Engineer: The target is a type II toxin-antitoxin system RelE/ParE family toxin from a Micrarchaeota archaeon, possibly one domain of it: MTYELVWTPKSLQRLREFDRKTALRIAEKLERAKEFPHHFFIKLADADSWRMRVGDYRVICFIDDRERKLVVETLGHRKKIYK

The starting binder is a nanobody, numbered sequentially along its chain: QVQLVESGGGLVQPGGSLRLSCAASGSTSSDYPMGWYRQAPGKQRELVAHIVMNILTIYADSVKGRFTISRDNAKNTVYLQMNSLKPEDTAVYYCNEAKTVLAMLRGRPDDPDLSWGQGTQVTVSS

A model of the two together, with the target as the first chain:
């Protein structure tokens, strides 16, 4: 079941801050996650958001099962994303 | 299916400027990544610049500070403003559109997720 990967303006702004190698690693994992998003992401306990780890980085998504969309809400280094 | 048509190339002296345009038609969207690549004689096609949603811009190191990519979503047109041109910038410039951010970031000329225009020649010569 393939989901549509959607980048929000905020997530693109965050991606711009990374070097190309890091941006590639994150984008590669997100493209794989489209096929089985619930296998790649862990639901956050107090939110409708989901989290995926990419090395020292975290990707926060909303998974819309009705529209079959994987919406990248934000991303960043693990120490900065929780501030 | 998308059709990409480049224009604005030509002959210019070193230090000069050119503005390339790429009009997209057909199955296109302002959300699709677009960009410019170039290929000089005897060299492989290389990235020049990418743009997504007028937010994410990526430039090759060799053009940073001299080239600016921009997009007019109402016209489905992407521009490359080229300033301070050098003989090394001589190449055929190709516009592209990517189906995904990943395809844009990878930048492989043979990637089936990239669509290409026919190219426009830029020549920088004294």
């Amino acid at each position: 079941m393939t989901y549509e990967l959607v980048w929000t303006p905020k997530s693109l702004q965050r991606l711009r801050e990374f070097d190309r190698k890091t941006a590639l690693r994150i984008a590669e994992k997100l493209e794989r996650a489209k096929e089985f998003p619930h296998h790649f992401f862990i639901k956050l306990a107090d939110a409708d958001s989901w989290r995926m780890r990419v090395g020292d980085y975290r990707v926060i998504c909303f998974i819309d099962d009705r529209e079959r969309k994987l919406v990248v809400e934000t991303l960043g280094h693990r120490k900065k994303i929780y501030k | 299916q998308v059709q990409l048509v480049e224009s604005g190339g030509g002959l210019v002296q070193p230090g000069g400027s050119l503005r390339l345009s790429c009009a997209a038609s057909g199955s296109t969207s302002s959300d699709y990544p677009m960009g410019w690549y170039r290929q000089a004689p005897g060299k492989q096609r290389e990235l020049v610049a990418h743009i997504v949603m007028n937010i994410l811009t990526i430039y090759a190191d060799s053009v940073k500070g001299r080239f600016t990519i921009s997009r007019d979503n109402a016209k489905n047109t992407v521009y490359l403003q080229m300033n301070s041109l050098k003989p090394e910038d001589t190449a055929v410039y190709y516009c592209n559109e990517a189906k995904t951010v990943l395809a844009m970031l990878r930048g492989r000329p043979d990637d089936p997720d990239l669509s290409w225009g026919q190219g426009t020649q830029v020549t920088v010569s004294s």

Where does it sit?

Analyst: On a mostly helical face of the target. The binder's CDR2 gathers around target L12 and reaches P9, Q13 and R16. Its CDR3 covers target R20, A23, L24, A27, E28 and E31, plus W7 on a strand. These structures and all effects on binding are computational predictions, presumably sensible guesses but not measured results.

Engineer: Take L105G, in CDR3. The binder's leucine packs against target A23 and L24, and its backbone hydrogen-bonds to R20. What happens?

Analyst: Affinity is expected to fall sharply, and the model cannot place the variant with confidence. Glycine probably leaves that nonpolar patch uncovered and loosens the loop. The starting sequence remains the working design.

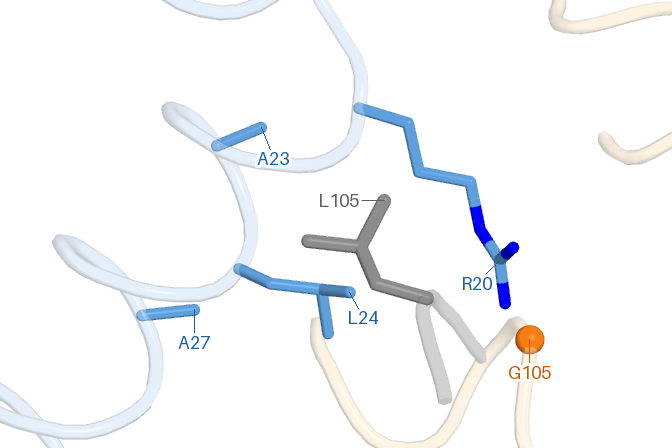
L105G laid onto the earlier design's pose near target R20, A23, L24 and A27, with the old side chain gray, the new one orange and target residues blue. Throughout, dashed lines are the polar contacts of just the one model drawn; the description keeps to bonds found in a majority of the models.

Engineer: The binder's V101, also in CDR3, rests against target W7. What does V101L do?

Analyst: It is expected to leave affinity about the same. Leucine still meets W7 and picks up no new partner, so the spot seems to tolerate a slightly larger aliphatic group without rewarding it. Valine stays.

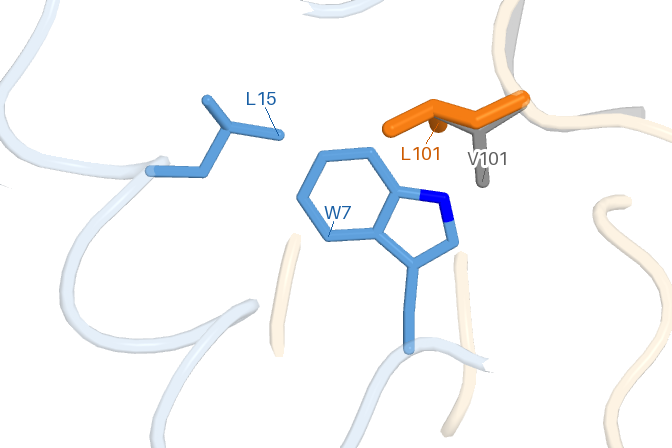
V101L beside target W7 and L15.

Engineer: Its neighbor L102 lies along target A27, E28 and E31. How does L102N fare?

Analyst: A large reduction in affinity is expected. Asparagine touches A27 and hydrogen-bonds to its backbone, but E28 and E31 are lost, as is the contact between binder T100 and E31. The hydrogen bond apparently cannot replace broad nonpolar packing. Even glutamates offer such a surface, in the carbon stems beneath their charges.

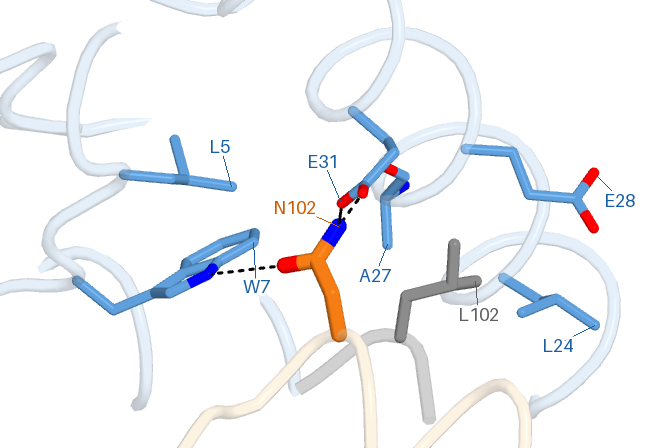
L102N with target L5, W7, L24, A27, E28 and E31.

Engineer: Binder R106, in CDR3, forms a salt bridge with target E28, packs against L24 and has a backbone hydrogen bond to R20. What about R106K?

Analyst: Expected affinity hardly moves. Lysine keeps only the backbone bond, and binder T100 loses target E31. That suggests the salt bridge is dispensable, at least while the side chain stays long and positive. The working design keeps arginine.

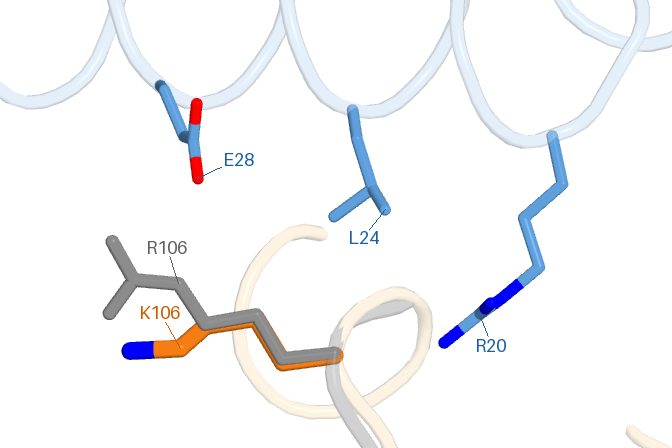
R106K near target R20, L24 and E28.

Engineer: In CDR2, the binder's I55 sits against target P9, L12 and Q13, with its backbone bonded to R16. And I55R?

Analyst: That mutation is expected to reduce affinity. Arginine retains only P9, and binder T100 again leaves target E31. A charged side chain is probably a poor substitute for isoleucine on the nonpolar surface of P9 and L12.

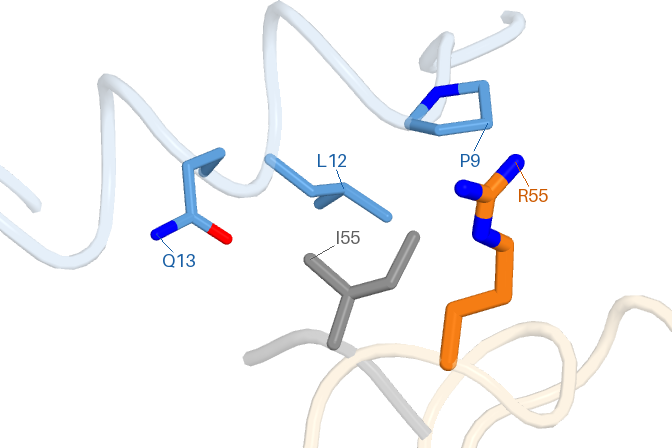
I55R beside target P9, L12 and Q13.

Engineer: Back at binder R106, with its contacts to target R20, L24 and E28, what comes of R106N?

Analyst: Lower affinity is expected. Asparagine only grazes R20 and L24. Unlike lysine, it gives up both length and charge, and either could matter near the acidic E28.

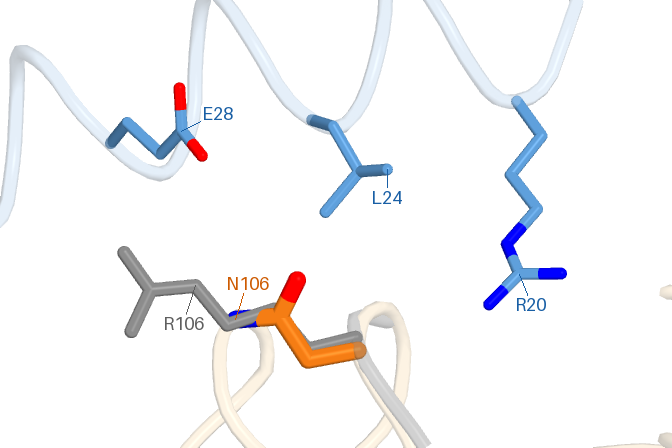
R106N with target R20, L24 and E28.

Engineer: And R106T, replacing that same arginine with a small, branched residue?

Analyst: This too is expected to reduce affinity. Threonine keeps just the backbone bond to target R20, exactly as lysine does, so the contacts do not explain the difference. Lysine's charge may help from a distance.

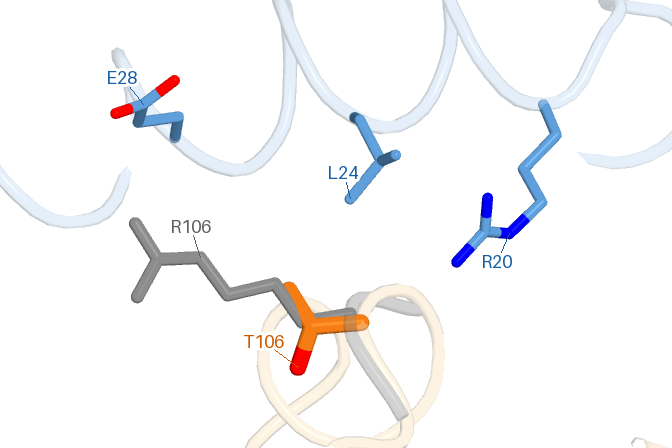
R106T near target R20, L24 and E28.

Engineer: R106H puts a ring where the arginine meets target L24 and E28. What is the forecast?

Analyst: The expectation is reduced affinity. Yet histidine keeps the R20 bond, packs against L24 and hydrogen-bonds to E28. It is usually neutral, so the pattern fits a preference for a long, positive side chain, even over one that preserves more contacts. R106 stays.

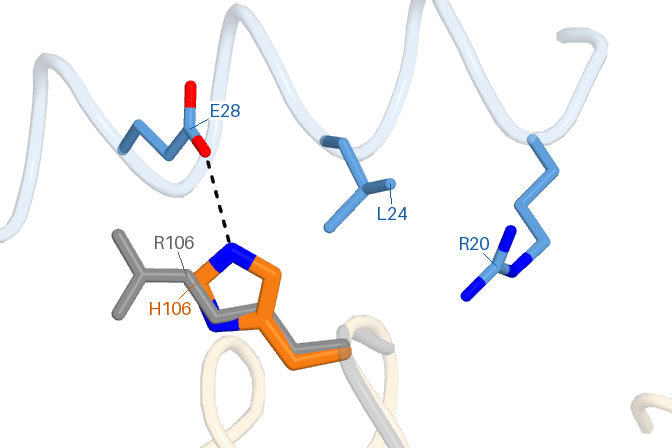
R106H alongside target R20, L24 and E28.

Engineer: What does V101A do, at the binder valine that touches target W7?

Analyst: It is expected to reduce affinity greatly, and no reliable arrangement of the complex emerges. Since valine and leucine both serve, the likely problem is that alanine is too small to fill the space against the tryptophan.

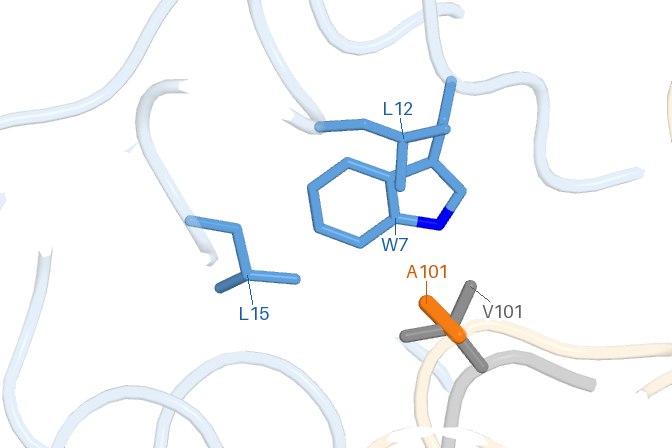
V101A with target W7, L12 and L15.

Engineer: Consider I55N, at the isoleucine that covers target P9, L12 and Q13 and bonds to R16 through its backbone.

Analyst: Expected affinity goes down. Asparagine holds no consistent contact with the target, although binder V101 now reaches target L12. With both a charged and a neutral polar replacement falling short, position 55 seems to need hydrophobic character. The working design is still the starting sequence.

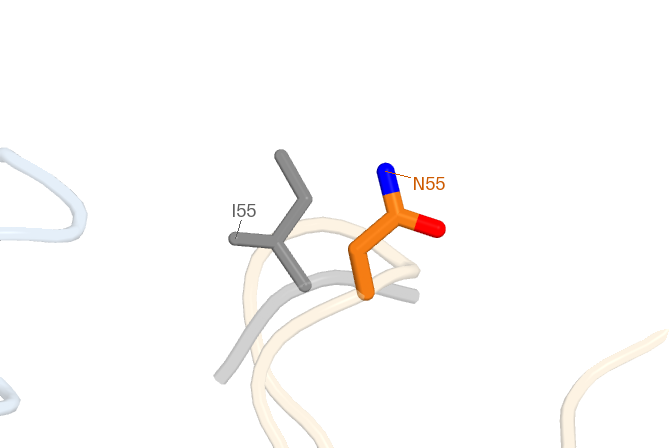
I55N, with the old binder laid onto the new pose and no target residue close enough to be drawn.

Engineer: Next door in CDR2, binder L56 packs against target L12 and R16. How does L56Y turn out?

Analyst: L56Y is expected to enhance affinity. Tyrosine keeps both partners and extends to target L15. Its ring probably covers more of the nonpolar helix surface, and aromatic faces generally sit well against arginine. This variant becomes the working design.

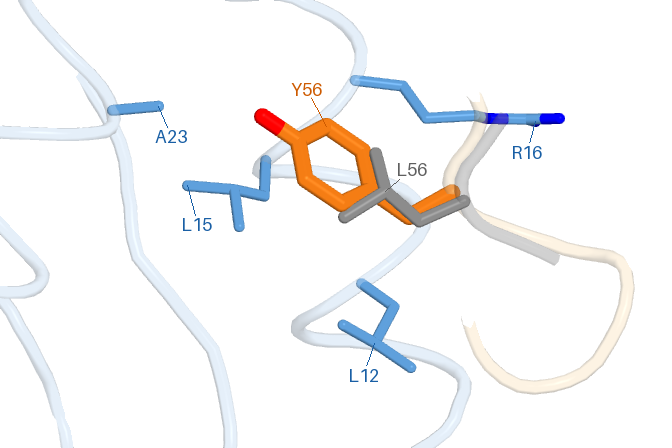
L56Y among target L12, L15, R16 and A23.

Engineer: On that background, what about L102F, where the binder's leucine meets target A27, E28 and E31?

Analyst: A gain in affinity is expected. Phenylalanine holds those contacts and adds target L24, while binder R106 loses its salt bridge to E28. Wider nonpolar coverage appears to outweigh that loss, which agrees with the poor showing of asparagine here. The working design now carries L56Y/L102F.

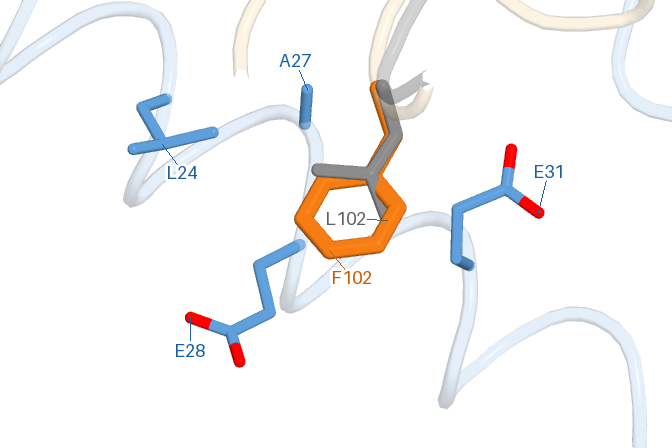
L102F against target L24, A27, E28 and E31.

Engineer: Binder Y56 now lies against target L12, L15 and R16. Y56F removes its hydroxyl. With what result?

Analyst: It is expected to reduce affinity. Phenylalanine touches the same residues, and binder L47 even gains a contact with target R20. The hydroxyl seems to contribute something, but tyrosine shows no hydrogen bond to the target, so the contacts leave the reason open.

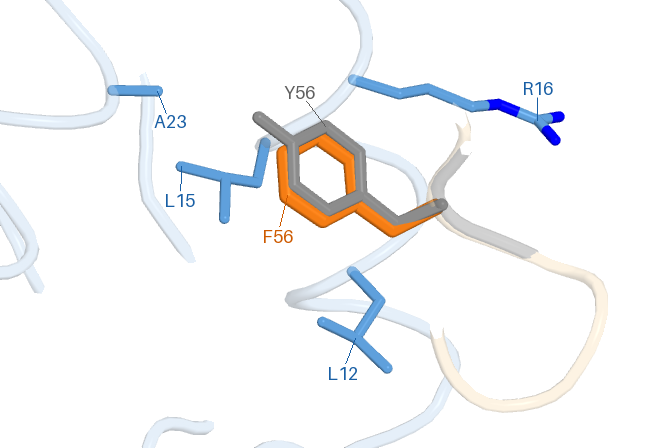
Y56F with target L12, L15, R16 and A23.

Engineer: And Y56R, exchanging the ring on target L12, L15 and R16 for a positive side chain?

Analyst: A steep drop in affinity is expected, and the model settles on no trustworthy binding position. Arginine would put a charge against the target's leucines and close to its R16, probably costing packing and adding repulsion.

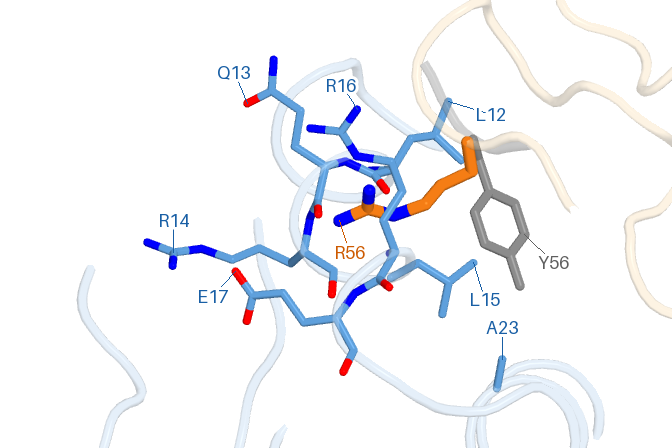
Y56R laid onto the earlier design's pose, with target L12, Q13, R14, L15, R16, E17 and A23.

Engineer: Y56Q replaces the same tyrosine with something polar but uncharged. What then?

Analyst: The variant is expected to have much lower affinity. Glutamine leaves the tyrosine's partners and merely brushes target P9 and Q13. Binder I55 loses its backbone bond to R16, while binder R106 gains one to R20. Charge repulsion cannot account for this, so lost nonpolar packing is the likelier common cause.

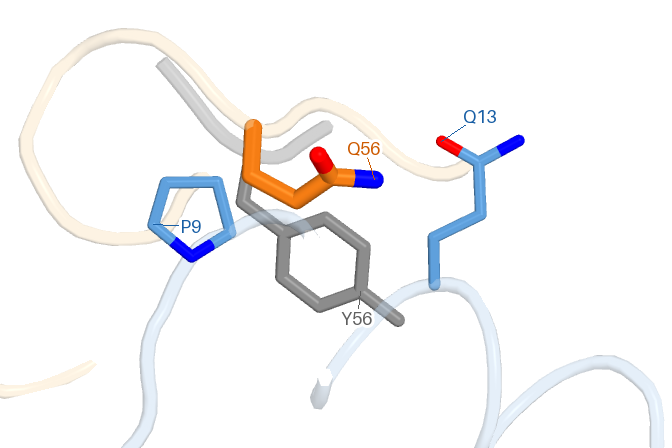
Y56Q near target P9 and Q13, with the old binder laid onto the new pose.

Engineer: What about Y56K, offering target L12, L15 and R16 a flexible carbon chain with a charged tip instead of the ring?

Analyst: That is expected to reduce affinity severely. Lysine makes only faint contact with R16. Binder M53 also comes off target L12, and I55 loses its bond to R16, which suggests position 56 helps seat the rest of CDR2.

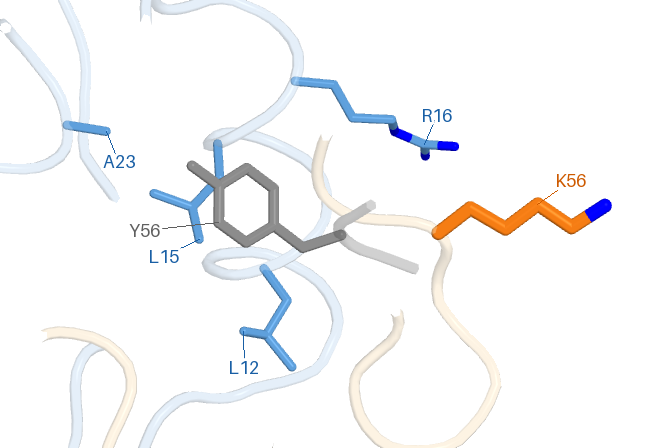
Y56K beside target L12, L15, R16 and A23.

Engineer: Y56L swaps the tyrosine on target L12, L15 and R16 back to leucine, with F102 in place. How does it compare?

Analyst: Affinity is expected to decline, though less than with arginine, glutamine or lysine. Leucine keeps L12 and R16 but misses L15. Tyrosine's predicted advantage therefore holds with either leucine or phenylalanine at 102, and Y56 stays.

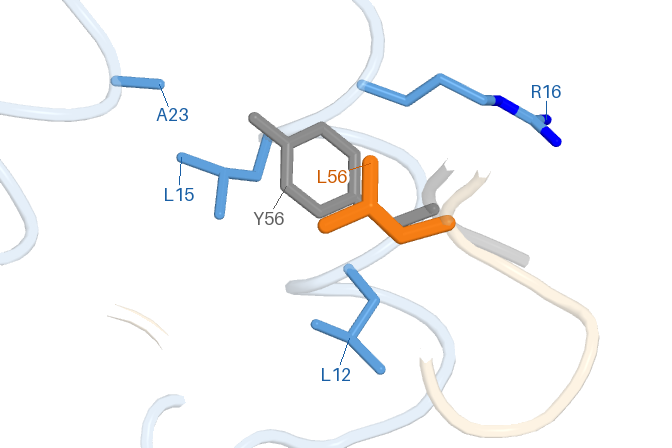
Y56L with target L12, L15, R16 and A23.

Engineer: Which design comes out best overall?

Analyst: L56Y/L102F, which has a confidently modelled interface and is expected to have much higher affinity than the start. Its sequence is: QVQLVESGGGLVQPGGSLRLSCAASGSTSSDYPMGWYRQAPGKQRELVAHIVMNIYTIYADSVKGRFTISRDNAKNTVYLQMNSLKPEDTAVYYCNEAKTVFAMLRGRPDDPDLSWGQGTQVTVSS

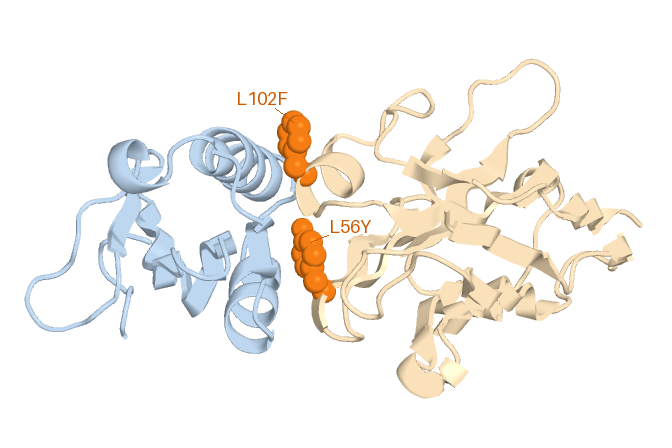
The whole final complex, with the target pale blue, the binder pale orange and the side chains that differ from the start as orange spheres.

Engineer: So what does this target want from a binder?

Analyst: The predictions favor nonpolar coverage of its helical face by both loops. In CDR2, they favor isoleucine at 55 against target P9, L12 and Q13, and tyrosine at 56 across L12, L15 and R16. Binder V52 and M53 also meet L12, though neither is varied.

In CDR3, they favor valine or leucine at 101 against target W7, phenylalanine at 102 across L24, A27, E28 and E31, and leucine at 105 over A23 and L24, with its backbone bonded to R20. At 106, arginine or lysine does best on the starting background, although the salt bridge is absent from the final design.

They argue against shrinking 101 or 105, putting short neutral residues at 106, and replacing the packing side chains at 55, 56 or 102 with strongly polar ones, even where the target's charged residues seem to invite them.